A nanobody against a methyltransferase domain

The target was a methyltransferase domain-containing protein, and the sequence used may represent a single domain of it. The site was a patch of strands and loops beside a helix, with charged side chains among nonpolar ones.

Target sequence: MVQGTDAAIGSAYDARAAEYVELAGAIEQMDARDAAVIAAWRDATPGRLLDAGCGPGHWTEFLGTGGREARGVDLSAEFIATARTRHPDVPFDLGTFRDLPLDGGSVGGILAWYSLIHTPPADLPEILAEFRRVLAPGGSILIGFFDGEPREPFSHAVAPAYFWSGDALAGLLTDAGFTVVSSETRGREQGEISARPHGSLVARKR

Starting nanobody: DVQLQASGGGSVQAGGSLRLSCVASQNVFSSNNAGWYRQVPGSQRERVALIYDDSTFVAGSVEGRFTISRDNAKNSIYLQMNNLKPEDSAVYYCRAVGWKKYWGQGTQVTVSS

Predicted starting complex, target first:
Amino acid sequence: MVQGTDAAIGSAYDARAAEYVELAGAIEQMDARDAAVIAAWRDATPGRLLDAGCGPGHWTEFLGTGGREARGVDLSAEFIATARTRHPDVPFDLGTFRDLPLDGGSVGGILAWYSLIHTPPADLPEILAEFRRVLAPGGSILIGFFDGEPREPFSHAVAPAYFWSGDALAGLLTDAGFTVVSSETRGREQGEISARPHGSLVARKR
Amino acid sequence: DVQLQASGGGSVQAGGSLRLSCVASQNVFSSNNAGWYRQVPGSQRERVALIYDDSTFVAGSVEGRFTISRDNAKNSIYLQMNNLKPEDSAVYYCRAVGWKKYWGQGTQVTVSS
């Protein structure tokens, strides 16, 4: 198990947690189109919802709207502390995607919104296998990512990250036992937090 | 189907101590976040103390005076309240938060001057 990469990513986010929370820590700071995509996916996905890479917890709280059962997991101890303070009615766990603190088949959906971007491409199959394990039969995953040349590294503000494409992720997801349902991309507009193109993808556990 | 039973409230003079207990009918405290809240009539419930798997939090107004603890063998959490003040008078509720959210029925604490 490669733990050094997770530790480095967790430490990088811990060091910048307050700054990240200031810039991107509330639902009101998120693009309305992203909120619409996540809301539509939430409303179409039965069962319990996991926010994988929840940061300060704003999407986790959003997933729990209307009494939906939702919880978040993140590598960063500082983010988890912030999430618990900001959203005391929402459960959050400090954890790694390589070994989620959840029983197999226990969730209906996983949101991974820009939370796989720091994972070395060679390690993604391990993470997708763990996501598949915790998903119920027919369970759904929504992934947000930076759209570009797949597997191409770049210097992200927090830690090194990787571009993906819908096609490249679909290949990894298919190999991991998912069926891709949809894939969308868009360029960035004035006022968005990131200038890099956006992609999103929905897949279901086969 | 899960019940939380809060107890240990009562009347006490300012400067005194009380220990609240909350017993669950099932093991819901070992794998969930848990805590104590309080409510004065006409106000919303306010957070007093939380316990997580690896840490605790207490509200600033009670820091140094209140301590939350957990005993998983007894399916219980506790709130030790020391140096009580009249402004601590309220109904105290225990809570467990996991996939589902559970509340106790409350226990009254009254602190006289």

All structures and binding effects described here were inferred by computation, not observed in experiments. Residues are numbered sequentially along each chain, not by an antibody scheme.

At the start, the nanobody's CDR2 loop gathered around target Arg84, with Tyr52 packed against it and Asp53 and Asp54 forming salt bridges. In CDR3, Trp99 lay against target Arg48, Leu49, Glu69, Ala70, Arg71, Leu102 and Val107. Binder Arg95, Val97 and Lys101 surrounded target Asp89, while binder Lys100 rested on target Glu69. Each candidate carried script-chosen swaps in the nanobody and was compared with the baseline, the best design up to that point.

The first candidate, Asp53→Ser, removed one of the carboxylates paired with target Arg84. The modelled interaction became much stronger, and this design became the baseline. Ser53 only grazed target Asp93, but binder Ser55 gained a hydrogen bond to target Arg84, and binder Lys100 a salt bridge to target Glu69. A neutral serine may have relieved repulsion from Asp93 while leaving Arg84 other partners.

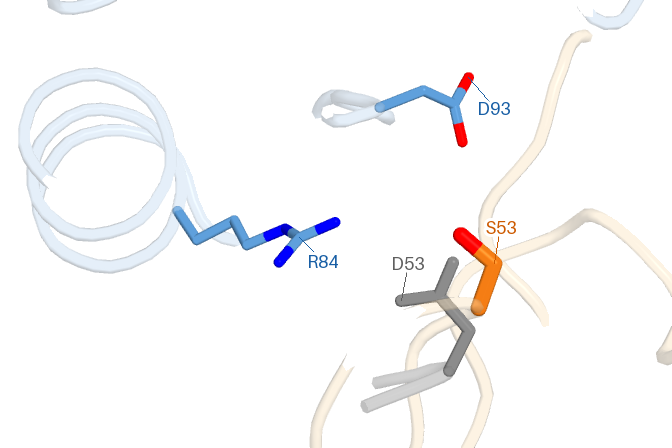
Asp53→Ser beside target Arg84 and Asp93, with the old side chain gray, the new one orange and target residues blue. Only one of the repeated predictions is pictured each time, with dashes for its possible hydrogen bonds; a bond that most other predictions lack is treated as absent in the text.

Tyr52→Glu/Arg95→Lys/Val97→Ile altered the ring on target Arg84, the salt bridge to target Asp89 and the packing on target Asp89 and Val90. The combination was predicted to be strongly deleterious and was dropped. No reliable binding arrangement emerged, so there were no new contacts to show which swap was responsible.

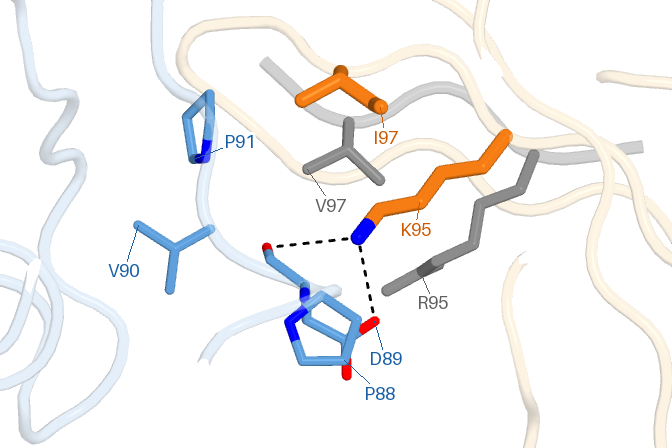
Val97→Ile and Arg95→Lys with target Pro88, Asp89, Val90 and Pro91.

In Asn32→Trp/Tyr52→Glu/Lys100→Ile, the outgoing CDR1 asparagine had brushed target Arg71, the tyrosine had lain on target Arg84, and the lysine had paired with target Glu69. The modelled interaction grew much weaker, and the baseline stood. The nanobody could not be placed with confidence. Losing both a ring contact and a charge pair was a plausible cost, although the bulky tryptophan could also have interfered.

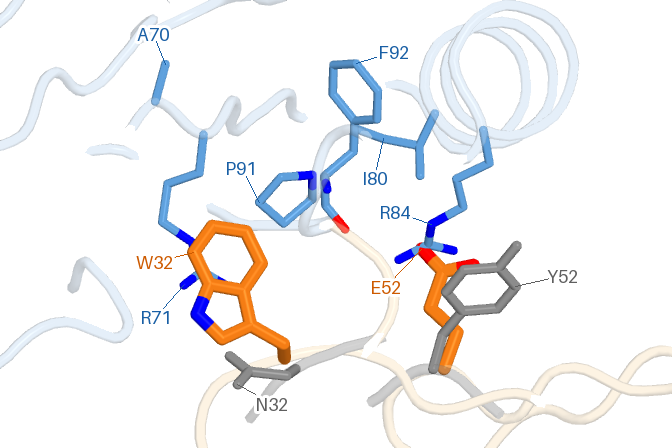
Asn32→Trp and Tyr52→Glu laid onto the baseline's pose, near target Arg71, Arg84 and Phe92.

Next came Ser31→Gly/Ser55→Asp/Gly98→Asp. Ser31 had hydrogen-bonded through its backbone to target Arg71, Ser55 had bonded to target Arg84, and Gly98 had skimmed target Arg71 and Pro91. This candidate was predicted to be deleterious and was set aside. Asp98 formed a salt bridge with target Arg71, as binder Lys101 did with target Asp89, but both serines' hydrogen bonds disappeared. Binder Val97 shifted from target Asp89 to Pro91, and binder Trp99 left target Leu49. The new charge pairs apparently did not repay these losses.

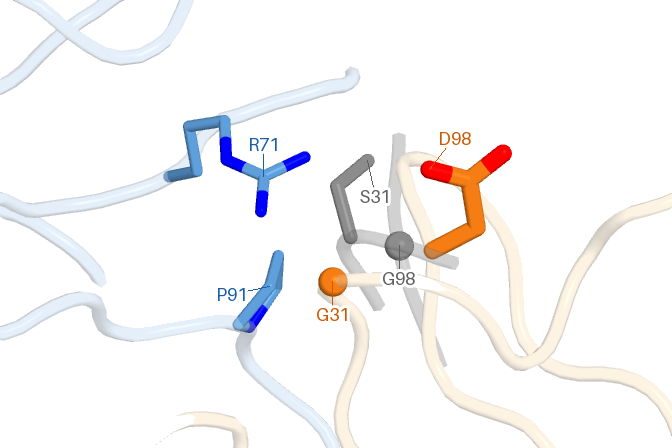
Gly98→Asp and Ser31→Gly with target Arg71 and Pro91.

Ser53→Lys/Arg95→Tyr/Val97→Arg replaced the serine near target Asp93, the arginine paired with target Asp89 and the valine against target Asp89 and Val90. A much weaker modelled interaction left the baseline in place. No dependable pose was found. The swaps removed a salt-bridging group and put a long, charged chain at a compact nonpolar contact, either of which might have hurt.

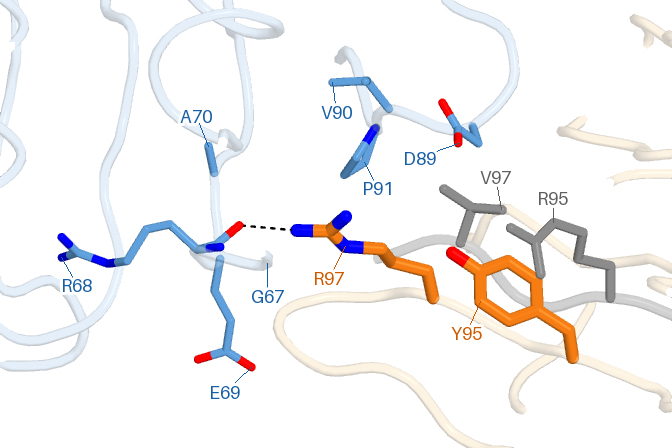
Val97→Arg and Arg95→Tyr with target residues including Glu69, Asp89, Val90 and Pro91.

Ala34→Val/Tyr52→Glu/Val97→Leu changed an alanine with no steady target contact, along with the tyrosine on target Arg84 and the valine on target Asp89 and Val90. The set was predicted to be highly deleterious and was not kept. Its binding geometry remained unresolved. Every candidate containing Glu52 had now fared this way, which cast suspicion on that swap without isolating it.

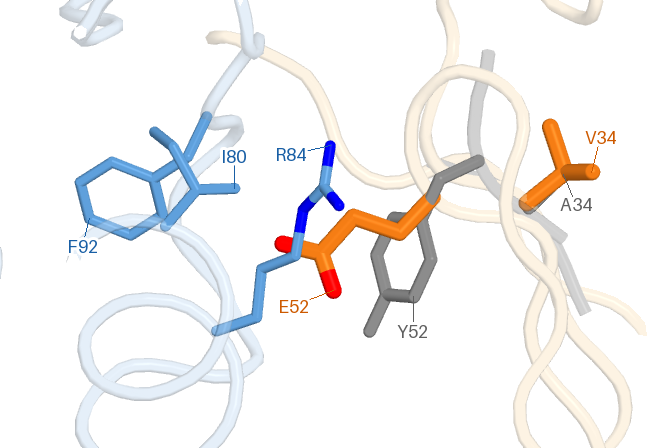
Tyr52→Glu and Ala34→Val laid onto the baseline's pose, with target Ile80, Arg84 and Phe92.

Val97→Leu/Gly98→Ala enlarged two CDR3 neighbours, the valine on target Asp89 and Val90 and the glycine lightly touching target Arg71 and Pro91. The modelled interaction got stronger, and both swaps entered the baseline. Leu97 kept the valine's contacts and also reached target Pro91, while Ala98 remained at the margin. Binder Arg95 gained a hydrogen bond to the backbone of target Pro88, and binder Lys101 a salt bridge to target Asp89. Leucine may have covered this target loop better, or alanine may have steadied CDR3 by restricting its backbone.

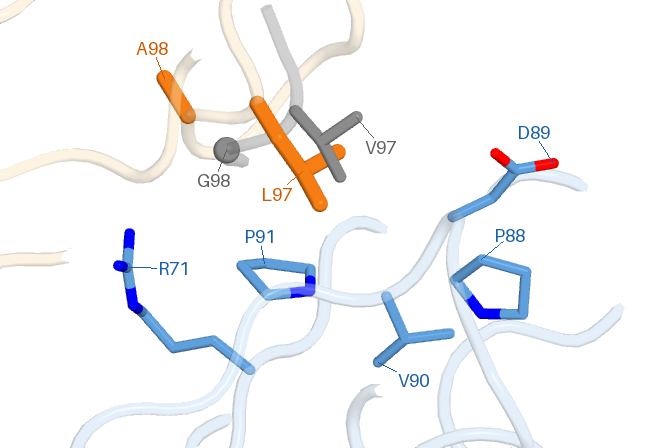
Val97→Leu and Gly98→Ala with target Arg71 and Pro88 through Pro91.

The single swap Asp54→Asn neutralized a residue that had formed a salt bridge with target Arg84 and leaned on target Leu94. It was predicted to be strongly deleterious, so the aspartate stayed. Asn54 held no steady contact with the target. Because the two side chains are nearly the same size, the negative charge was probably what mattered in this baseline.

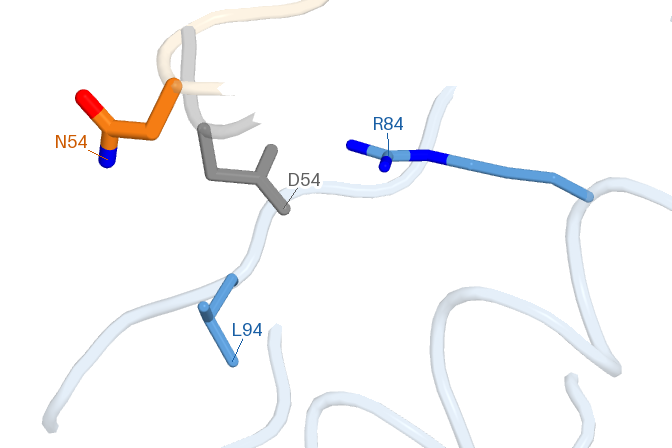
Asp54→Asn with target Arg84 and Leu94.

Asn33→Trp/Tyr52→Gln/Asp54→Leu reworked the surroundings of target Arg84. The asparagine had grazed it and target Pro91 and Phe92, the tyrosine had packed against it, and the aspartate had paired with it while touching target Leu94. In the model the interaction became far weaker, and the candidate was discarded. It had no trustworthy pose. Loss of the charge at binder position 54 was a likely contributor, given the preceding result.

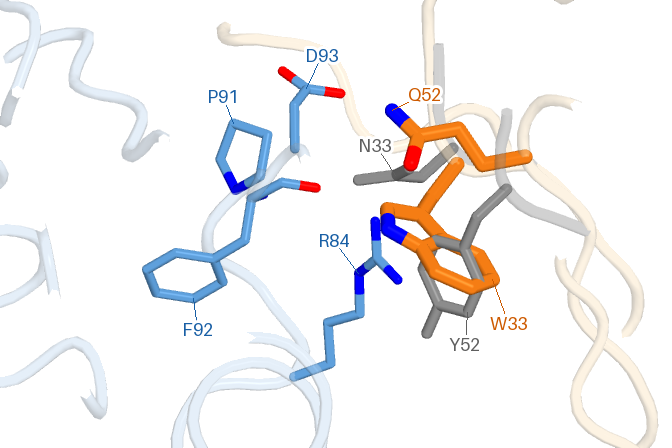
Asn33→Trp and Tyr52→Gln laid onto the baseline's pose, with target Arg84, Pro91, Phe92 and Asp93.

With Ser53→Asn/Leu97→Arg/Lys100→His, the swaps fell on a faint contact with target Asp93, the packing along target Asp89 to Pro91 and a contact with target Glu69. The predicted effect was severely deleterious, and the baseline was retained. No convincing complex was obtained. Arginine at binder position 97 may again have been a poor substitute for a nonpolar side chain, though it was never tested alone.

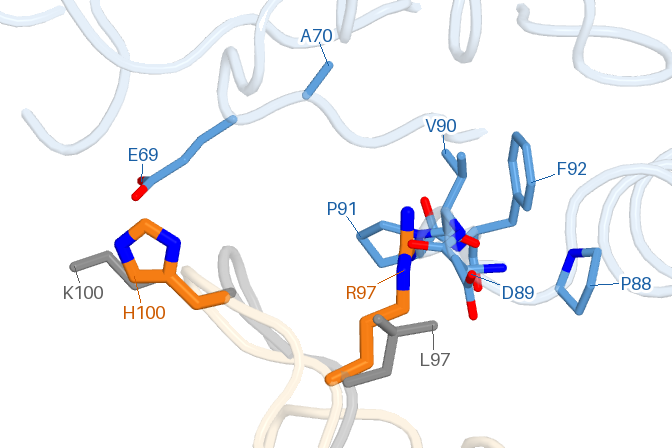
Leu97→Arg and Lys100→His laid onto the baseline's pose, near target Glu69 and Pro88 through Phe92.

Tyr52→Trp/Leu97→Ile/Lys100→Arg preserved the chemical class of the residues resting on target Arg84, Asp89 to Pro91, and Glu69, respectively. The modelled interaction weakened greatly, and the candidate went no further. Trp52 still lay on Arg84 and Arg100 formed a salt bridge with Glu69, but Ile97 missed target Val90. Binder Asp54 also lost its packing on target Leu94, as did binder Trp99 on target Leu49. A larger ring or a differently branched chain may have disturbed the fit across the site.

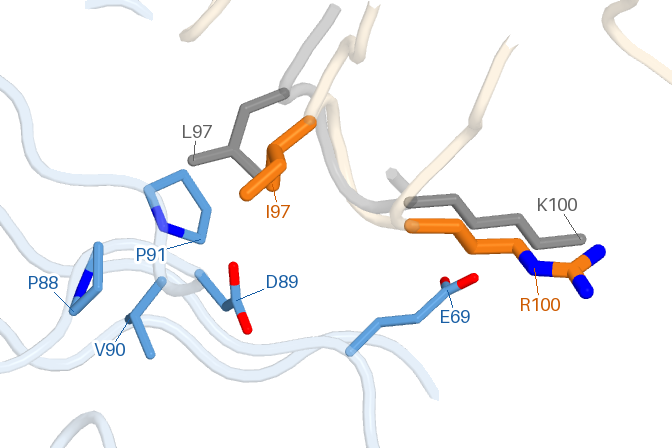
Leu97→Ile and Lys100→Arg with target Glu69 and Pro88 through Pro91.

In Asn33→Gln/Tyr52→Gln/Lys100→Arg, the old asparagine had skimmed target Arg84, Pro91 and Phe92, while the tyrosine and lysine had rested on target Arg84 and Glu69. The candidate was predicted to be beneficial and became the baseline. Gln52 hydrogen-bonded to target Arg84, Asp93 and the backbone of Phe92. Gln33 only brushed target Arg84 and Pro88, and Arg100 lay against target Glu69. An amide both donates and accepts hydrogen bonds, so Gln52 probably suited its oppositely charged partners, although its share was not isolated. Binder Asp54 lost its salt bridge and packing, suggesting that their importance depended on the surrounding residues.

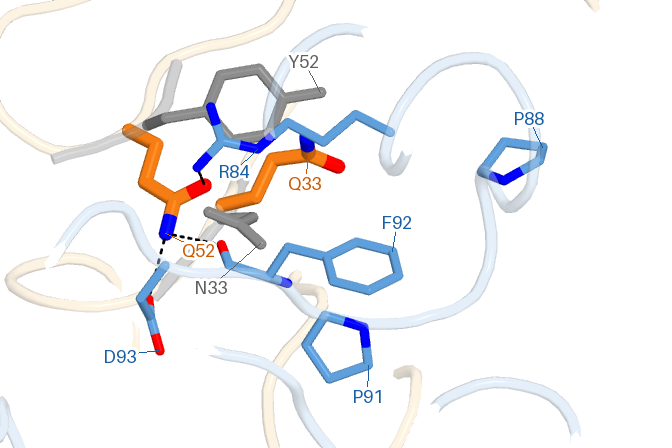
Tyr52→Gln and Asn33→Gln with target Arg84, Pro88, Pro91, Phe92 and Asp93.

Asn32→Gly removed a side chain that, in this baseline, hydrogen-bonded to target Arg71. The modelled interaction got weaker, and the asparagine was kept. Gly32 scarcely reached Arg71, although the backbone of binder Ser31 picked up a bond to it. That substitute seemed insufficient, and glycine may also have loosened CDR1.

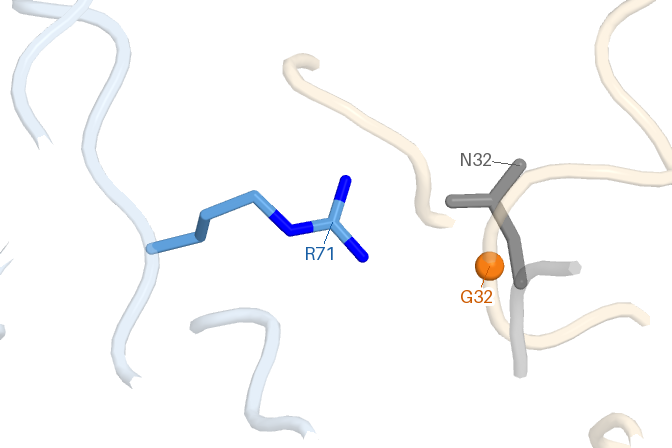
Asn32→Gly with target Arg71.

Gln52→Trp/Arg95→Trp/Trp99→Tyr replaced the glutamine bonded to target Arg84, Phe92 and Asp93, the arginine holding target Pro88 and Asp89, and the tryptophan on the patch around target Leu49 and Ala70. These swaps were predicted to be strongly deleterious and were rejected. The nanobody adopted a different pose, with Trp52 against target Asp6, Ala7, Leu75 and Leu94 to Thr96, Trp95 on target Asp99, and Tyr99 on target Val2. Changing several anchors at once probably left too little to hold the original arrangement.

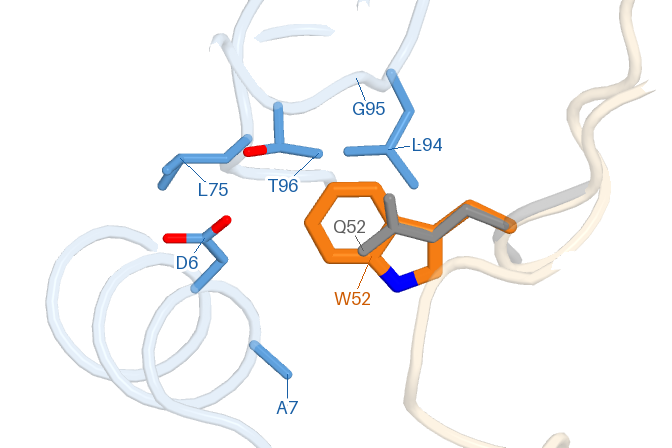
Gln52→Trp, with the old binder laid onto the new pose, beside target Asp6, Ala7, Leu75 and Leu94 through Thr96.

Ala98→His/Lys101→Arg exchanged the alanine that grazed target Arg71 and Pro91 and the lysine paired with target Asp89. The computed interaction was much weaker, leaving the baseline unchanged. Arg101 preserved the salt bridge, and His98 lightly touched target Arg48 and Arg71. Binder Trp99 gained a backbone-to-backbone hydrogen bond with target Ala70, while binder Leu97 lost target Val90. These modest changes did not readily explain so large a decline.

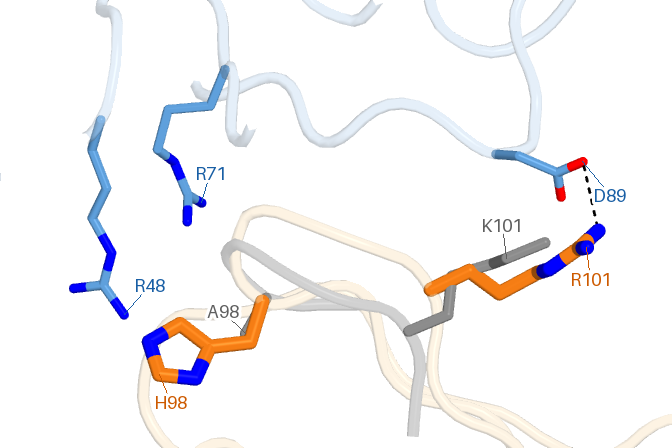
Lys101→Arg and Ala98→His with target Arg48, Arg71 and Asp89.

Leu97→Trp/Lys101→Asn altered the leucine along target Asp89 to Pro91 and the lysine that packed and paired with target Asp89. The pair was predicted to be highly deleterious and was not adopted. The nanobody's position could not be established. Tryptophan may have been too large for the contact, and asparagine could not supply the lysine's charge.

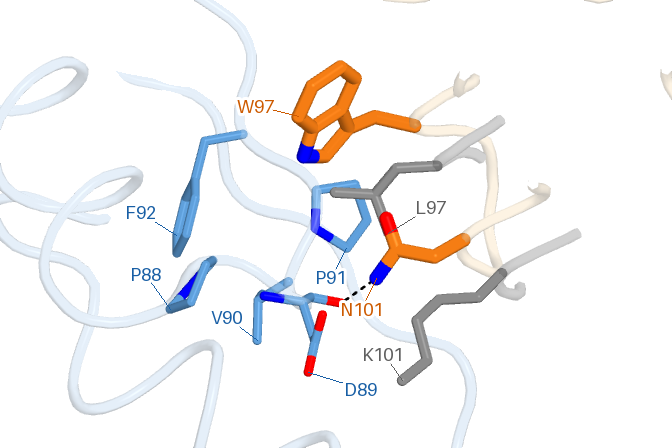
Leu97→Trp and Lys101→Asn with target Pro88 through Phe92.

The best design overall carried Asn33→Gln/Tyr52→Gln/Asp53→Ser/Val97→Leu/Gly98→Ala/Lys100→Arg. Its modelled interaction was much stronger than that of the starting nanobody, and its interface was predicted with moderate confidence.

Final nanobody: DVQLQASGGGSVQAGGSLRLSCVASQNVFSSNQAGWYRQVPGSQRERVALIQSDSTFVAGSVEGRFTISRDNAKNSIYLQMNNLKPEDSAVYYCRALAWRKYWGQGTQVTVSS

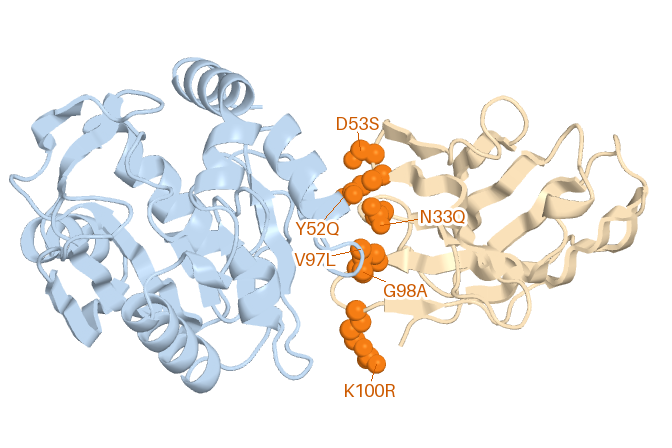
The final complex, with the target pale blue, the binder pale orange and side chains that differ from the start as orange spheres.

The predictions favored a CDR3 that combined nonpolar packing with positive charge. Its Trp99 covered target Arg48, Leu49, Glu69 to Arg71 and Val107, though it was never swapped alone, and its Leu97 fitted along target Asp89 to Pro91. Binder Arg95 and Lys101 paired with target Asp89, binder Arg100 rested on target Glu69, and position 98 stayed small. Outside CDR3, the favored binder residues were mostly neutral and polar: Asn32 for target Arg71, Gln52 for target Arg84, Phe92 and Asp93, and serine in place of aspartate at 53.

The predictions argued most directly against glycine at binder position 32 and against neutralizing Asp54, at least while Tyr52 was present. On the less certain evidence of combined swaps, they also disfavored glutamate or tryptophan at 52, replacement of Arg95, isoleucine, arginine or tryptophan at 97, and aspartate or histidine at 98. They gave little reason to add a salt bridge at the expense of existing packing and hydrogen bonds.